The target was HigA, a bacterial antitoxin and helix-turn-helix transcriptional regulator. Its binding site was a mostly helical surface, with acidic side chains scattered around hydrophobic patches and adjoining loops.

Target sequence: MENLTTLPPDINTHWSAIAPLLTIRNEQEYDEAIQRLNDLIDEIGTNEQHPLYSFLDTLGTLIEAYEAEHYSIPNCSGSDVLAYLIEEHGLSFSDLTEIGTSETIEAILNKDQALTLSQIQHLAQRFKVQAQVFLD

Starting minibinder, 70 residues: SQIYNKPEREYLKKEKKAHIIKLNGRIIADQAELSQASDGDRRRELKLAIRKRGRQVFTLVREIAALDAQ

In silico complex, binder last:
């Protein structure tokens, strides 16, 4: 195997100090990683010029990878998004006549009836969001 | 961590799932704004808000998993 020129000669020294900060193998290390991320956010915030900004971003990515491997987010259906938007905007069912009667809206929210493409298009226009937010 | 009976666990899980839906709705709204934002400061604010709410979502997911383990 040819020598690798992309690794600095002192990599082992630096890696020994850094690797424990990036290791997430179990729930305890995950909790420590979350605390470390919070500390970095407190120091760095949105300052992309901070010397540790790439560390914040890298750690966040590794945390997200652990979460994707070990947890499932409950499905958020189009009806669930609709329920959220109704609550957030303080609407009643009578405010949403473009998608149907109050009975139709209740059926959608109870997941007894799916949103149609036409209903999704009207909701996207009303709430000024991408239609994709209503698709599973 | 407190132990709950089965009806209490189902109630708590339902409330946590509703909270996840609210957080995801806000994340989706922030992601939509981010896709159209050109101002660097606003983009950074949106990215941070999305990340913070994402952590809240996974805290709730872990709490639901802990209730399921009882």
């Amino acid at each position: 195997m040819e020598n690798l020129t992309t690794l600095p000669p002192d990599i082992n020294t630096h890696w020994s100090a850094i690797a424990p900060l990036l290791t997430i193998r179990n729930e305890q290390e995950y909790d420590e990683a979350i605390q470390r991320l919070n500390d970095l956010i407190d120091e760095i915030g949105t300052n992309e010029q901070h010397p540790l900004y790439s560390f914040l971003d890298t750690l966040g990515t590794l945390i997200e990878a652990y979460e994707a491997e070990h947890y499932s987010i409950p499905n958020c259906s189009g009806s669930d998004v609709l329920a959220y938007l109704i609550e957030e905007h303080g609407l009643s069912f009578s405010d949403l006549t473009e998608i149907g009667t109050s009975e139709t809206i209740e059926a959608i929210l109870n997941k007894d009836q799916a949103l149609t493409l036409s209903q999704i298009q009207h909701l996207a226009q009303r709430f000024k969001v991408q239609a994709q937010v209503f698709l599973d | 961590s407190q132990i709950y009976n089965k009806p209490e666990r189902e109630y708590l899980k339902k409330e946590k799932k509703a909270h996840i839906i609210k957080l995801n709705g806000r994340i989706i709204a922030d992601q939509a704004e981010l896709s159209q934002a050109s101002d660097g400061d606003r983009r950074r604010e949106l990215k941070l808000a999305i990340r913070k709410r994402g952590r809240q979502v996974f805290t709730l997911v872990r709490e639901i998993a802990a209730l399921d383990a009882q």

The binder's first helix lay against target P74, D80, Y84 and V133, while its second ran from the target's T46 loop across I41 to Y71. All structures and binding outcomes here were computed, not measured. Each step made substitutions in the best binder so far, which I'll call the template.

## Step 1: R44→Q/L48→F

In the second helix, R44 touched target T46 and formed a salt bridge with E48, while L48 rested on target I41, G45 and T46. Our model estimated that R44→Q/L48→F left binding about unchanged. Glutamine replaced the salt bridge with a hydrogen bond and phenylalanine kept leucine's partners, so both probably acted as stand-ins.

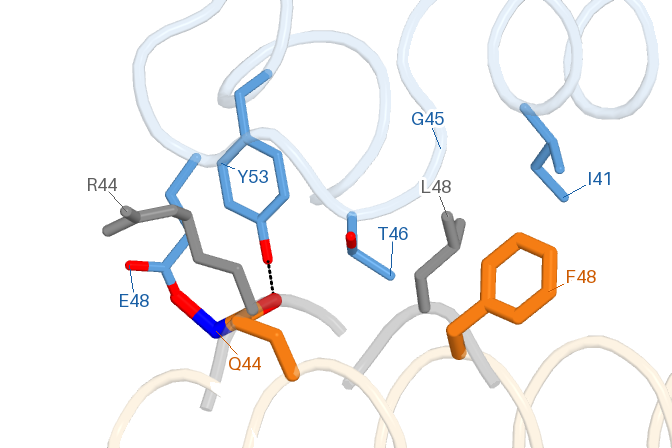
R44→Q/L48→F near target I41, G45, T46 and E48, with old side chains gray, new ones orange and target residues blue. Here and below, any dashes link polar atoms that lie close in one sampled model; the text goes by what most predictions agree on, which may be fewer bonds.

## Step 2: R55→A/R62→K

Further along that helix, R55 paired with target E67 and touched L37 and I63. Binder R62 bridged target E27 and D31, lay against Y30 and hydrogen-bonded to Y71. The R55→A/R62→K variant underperformed the template in predicted binding. It could not be placed reliably on the target, so lost arginine interactions were only a plausible cause, and neither substitution could be singled out.

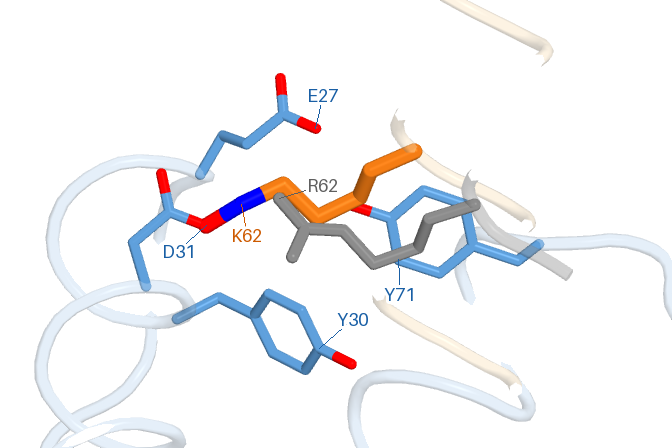
R62→K with target E27, Y30, D31 and Y71.

## Step 3: R44→A

This substitution trimmed the arginine that touched target T46 and paired with E48 down to a methyl group. The predicted outcome was a large gain of affinity, and the variant became the template. Alanine still touched both loop residues, and binder K47 took over the salt bridge to target E48. A long side chain may have been awkward this close to the loop, though the contacts alone did not explain so large a gain.

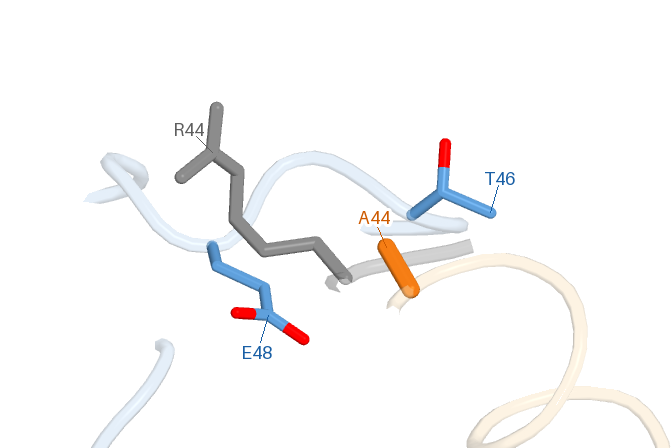
R44→A beside target T46 and E48.

## Step 4: A29→L

In the first helix, A29 only grazed target L85. With A29→L, predicted binding went up, and the substitution was carried forward. Leucine reached target V81, Y84, L85, V129 and V133, and the backbone of binder A32 gained a hydrogen bond to target Q130. The larger side chain likely buried a hydrophobic patch that alanine had left uncovered.

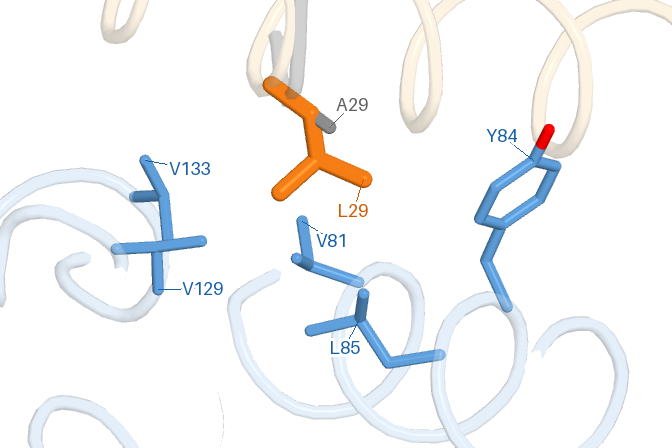
A29→L among target V81, Y84, L85, V129 and V133.

## Step 5: R51→H

R51, in the second helix, lay across target L37, I41 and L56 and formed a salt bridge with D57. Against the template, R51→H lost on predicted affinity. Histidine made no lasting contact with the target, suggesting that its short, polar ring could replace neither arginine's nonpolar stem nor its charged tip.

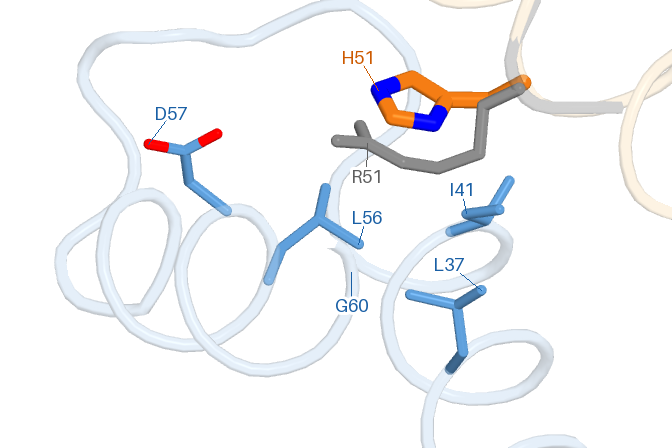
R51→H with target L37, I41, L56 and D57.

## Step 6: N24→Q/F58→M

N24 in the first helix touched target C76, and F58 in the second sat on target E67, Y71 and I73. Our model estimated that N24→Q/F58→M boosted binding, so both joined the template. Glutamine kept the old contact and added a hydrogen bond to the backbone of target P74. Methionine kept phenylalanine's partners, and binder A65 came to rest on target Y71. Glutamine's extra reach or methionine's flexibility could have helped, but neither was tested alone.

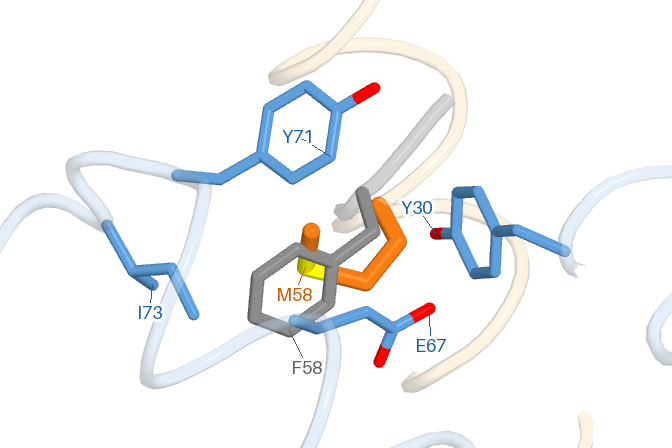
F58→M with target Y30, E67, Y71 and I73.

## Step 7: I21→R

I21, in the first helix, leaned on target C76 and D80. The I21→R variant's predicted binding paralleled the template's. Arginine formed a salt bridge with target D80 but let go of C76, so the new charge pair may simply have offset the lost packing.

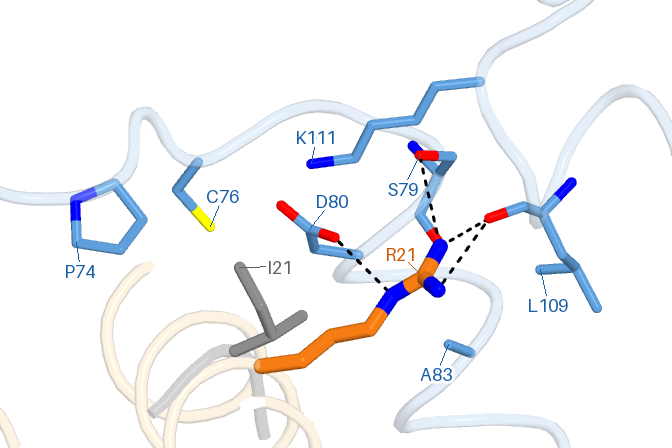
I21→R near target P74, C76 and D80.

## Step 8: R55→N/V61→S

On the second helix, R55 touched target L37 and paired with E67, and V61 rested on target Y71. When R55→N/V61→S was made, predicted binding went down. Asparagine hydrogen-bonded to target N38 instead, serine only brushed target I73, and binder A65 lost its contact with target Y71. The missing salt bridge, the thinner nonpolar cover on that tyrosine, or both may have been responsible.

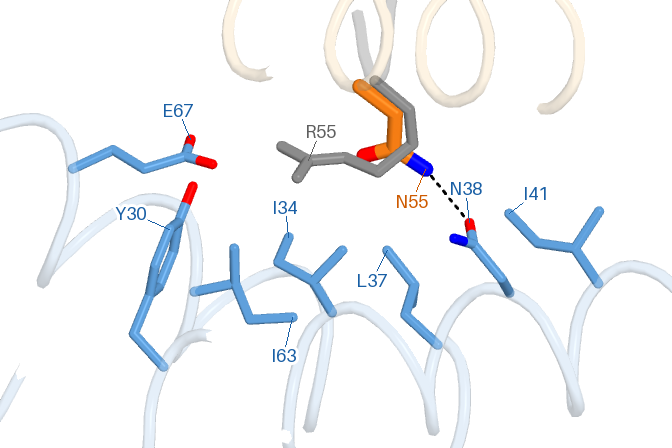
R55→N with target L37, N38, I63 and E67.

## Step 9: R51→M

In the current template, R51 touched target I41 and L56 and paired with D57. For R51→M, the prediction was essentially no change in affinity. Methionine kept both hydrophobic contacts without the salt bridge. Set beside the histidine result, this suggested that packing mattered more here than charge.

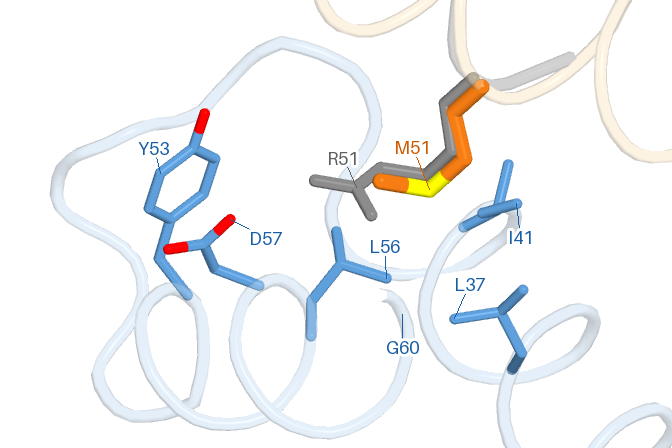
R51→M near target I41, L56 and D57.

## Step 10: R26→E

R26, in the first helix, lay against target Y84 and formed a salt bridge with E88. The charge reversal R26→E tied with the template on predicted affinity. Glutamate stayed on the tyrosine and hydrogen-bonded to it, perhaps making up for the lost ion pair.

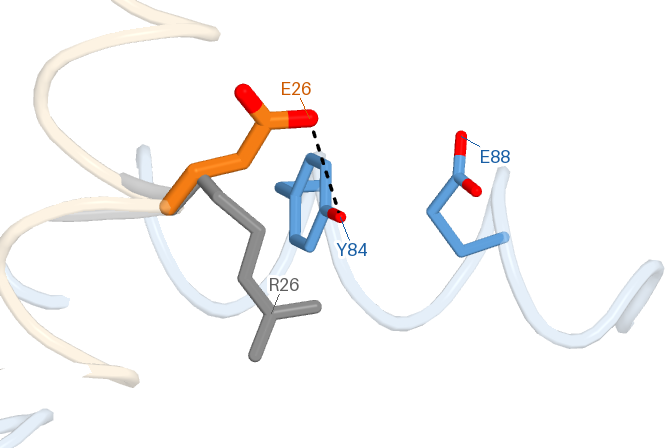
R26→E beside target Y84 and E88.

## Step 11: I28→M/K47→T

I28 in the first helix contacted target C76, V81 and V133, while K47 in the second paired with target E48. Our model estimated that I28→M/K47→T made no real difference to binding. Methionine lost target V81 and threonine only skimmed target Y53, but binder R51 gained packing and a hydrogen bond with that tyrosine. These changes may have balanced, and the lysine's salt bridge appeared dispensable.

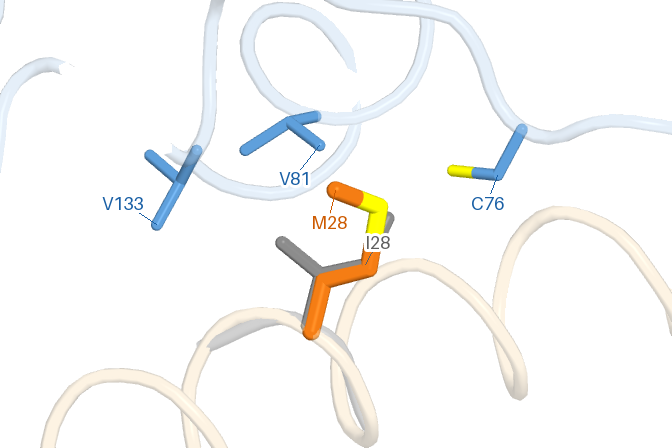
I28→M with target C76, V81 and V133.

## Step 12: I28→P

Here proline replaced the same isoleucine, which sat on target C76, V81 and V133. The variant's modelled binding matched the template's. Proline's nonpolar ring kept those partners, which may explain the tie. Proline usually strains a helix, so I would not generalize from this tolerance.

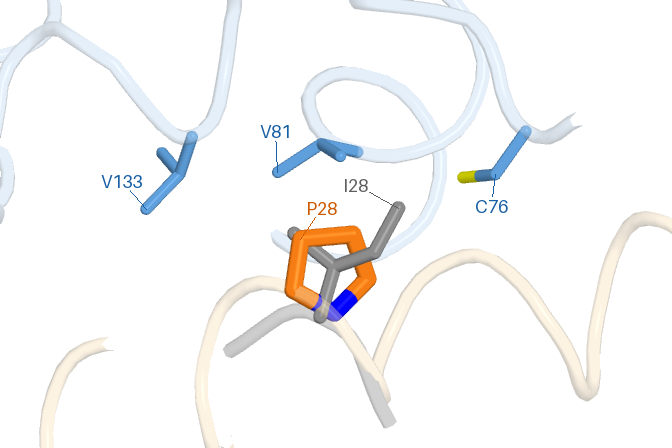
I28→P with target C76, V81 and V133.

## Step 13: K22→E

K22, in the first helix, formed a salt bridge with target E87. With K22→E, predicted binding stayed put. The new glutamate sat close to the target's, like charge against like. Water may have screened the pair, but the contacts did not show why there was no penalty.

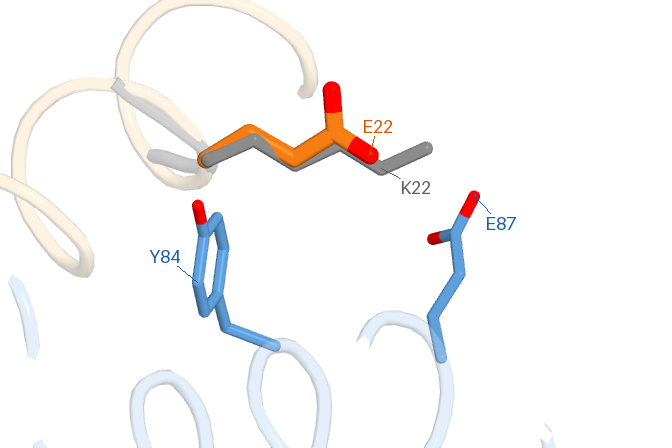
K22→E near target Y84 and E87.

## Step 14: E33→R/R51→Y

E33 in the first helix hardly reached target Q130, while binder R51 held target I41, L56 and D57. Against the template, E33→R/R51→Y lost on computed affinity. The new arginine only grazed target E88, and tyrosine kept just I41 of the old partners. Binder K47 switched from target E48 to D57, and binder A32 lost its backbone hydrogen bond to target Q130. Contacts shifted along both helices, so this step alone could not assign the blame.

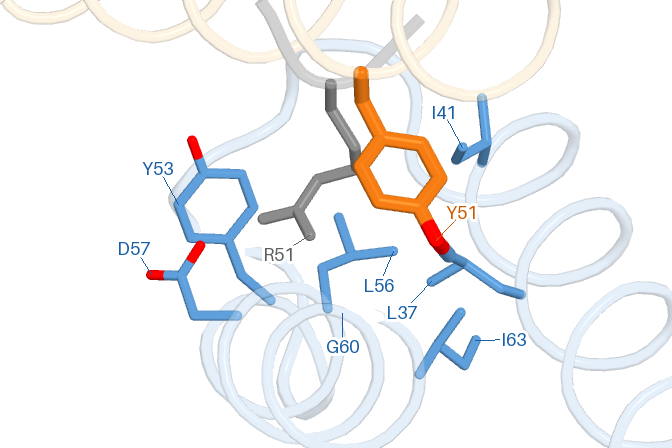
R51→Y with target I41, Y53, L56 and D57.

## Step 15: A44→G

Binder A44 rested against T46 and E48 in the target loop. Our model estimated that A44→G did not appreciably change binding. Glycine scarcely touched either residue, which suggested that alanine's earlier benefit came more from removing arginine than from its own methyl contacts.

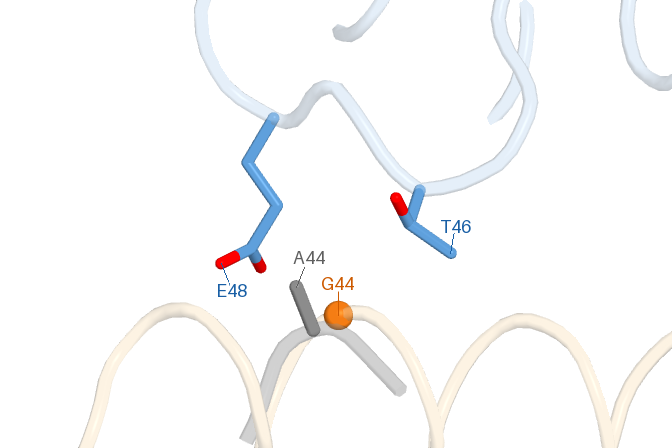
A44→G beside target T46 and E48.

## Step 16: I21→L/L29→F

On the first helix, I21 touched target C76 and D80, and L29 sat among target V81, Y84, L85 and V133. The I21→L/L29→F variant was on a par with the template in predicted binding. Leucine kept isoleucine's partners, while phenylalanine held target Y84 and L85 and traded V81 and V133 for V129. The patch seemed broad enough to take a ring without rewarding it.

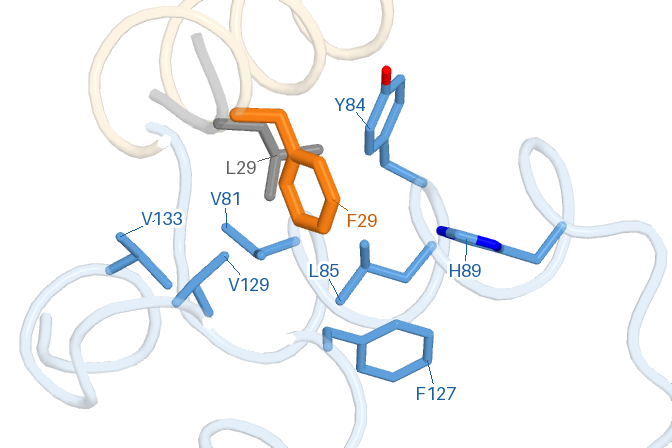
L29→F among target V81, Y84, L85, V129 and V133.

## Step 17: A44→G/R51→L

On the second helix, A44 touched target T46 and E48, and R51 contacted target I41, L56 and D57. The predicted outcome for A44→G/R51→L was roughly unchanged affinity. Glycine again made little contact, and leucine retained target I41 and L56 without the salt bridge. As with methionine, nonpolar packing appeared sufficient.

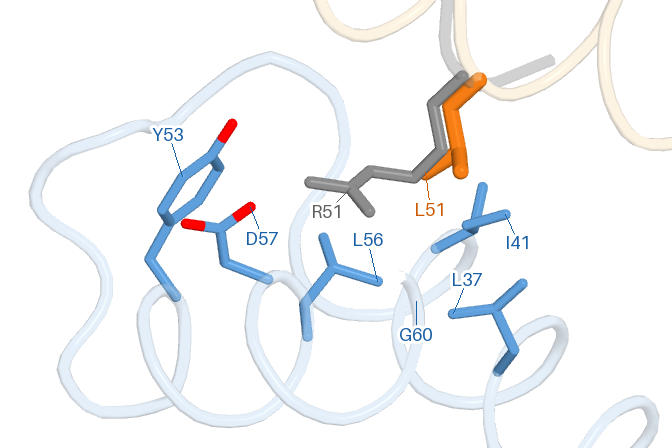
R51→L near target I41, L56 and D57.

## Step 18: L29→M

Binder L29 occupied the patch formed by target V81, Y84, L85 and V133. When L29→M was made, predicted binding held steady. Methionine touched target Y84, L85 and V129, while binder A32 lost its hydrogen bond to target Q130 and binder Q36 its contact there. Covering the patch probably mattered more than the exact shape of the side chain.

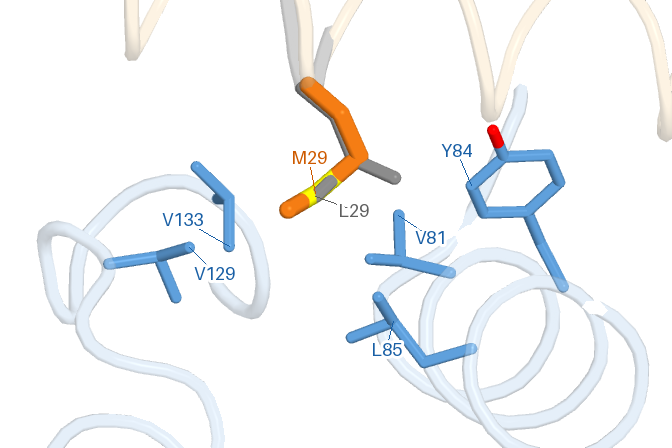
L29→M among target V81, Y84, L85, V129 and V133.

## Step 19: R51→Y

This time tyrosine alone replaced the arginine that lay on target I41 and L56 and paired with D57. The variant tied with the template on predicted affinity. Tyrosine rested on target L37 and I41 and hydrogen-bonded to N38, perhaps offsetting the contacts that binder K47 and L48 lost with the target loop. The loss in step 14 therefore pointed to E33→R or to the combination.

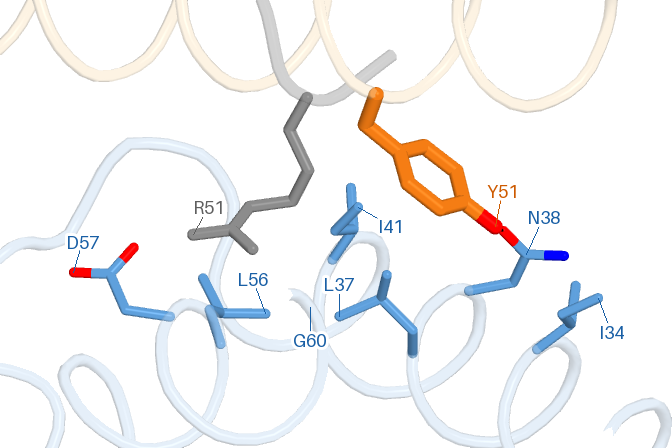
R51→Y with target L37, N38, I41 and D57.

## The resulting design

The best design overall was the template from step 6, carrying N24→Q/A29→L/R44→A/F58→M. Its predicted binding was far better than the starting binder's, and its interface was modelled with confidence.

Final sequence: SQIYNKPEREYLKKEKKAHIIKLQGRIILDQAELSQASDGDRRAELKLAIRKRGRQVMTLVREIAALDAQ

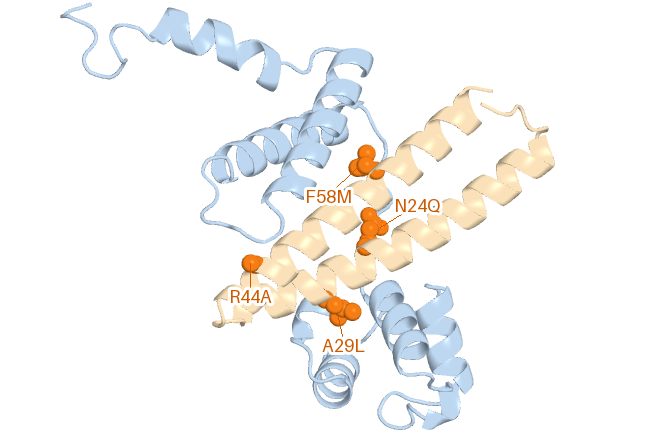
The whole final complex, with the target pale blue, the binder pale orange and side chains that differ from the start as orange spheres.

## What HigA wanted from a binder

The predictions most clearly favored a small residue at binder position 44, beside the target's T46 and E48, and a sizeable hydrophobic one at position 29, on the patch around target Y84 and L85. Alanine or glycine suited the former, and leucine, methionine or phenylalanine the latter. Binder Q24 and M58 were favored as a pair, one reaching the target backbone at P74 and the other covering target Y71 and I73.

At binder position 51, the predictions favored a side chain able to pack against target I41. Arginine, methionine, leucine and tyrosine all served, whereas histidine did not. They also supported keeping binder R55 and R62 against the target's acidic residues and V61 against target Y71, although that evidence came only from paired substitutions.

The salt bridges from binder positions 22, 26 and 47 looked negotiable, and adding one at 21 brought no predicted gain. The computed results argued for avoiding arginine at 44, alanine at 29, histidine at 51, the E33→R/R51→Y combination, and paring back the second helix's contacts at 55, 61 and 62.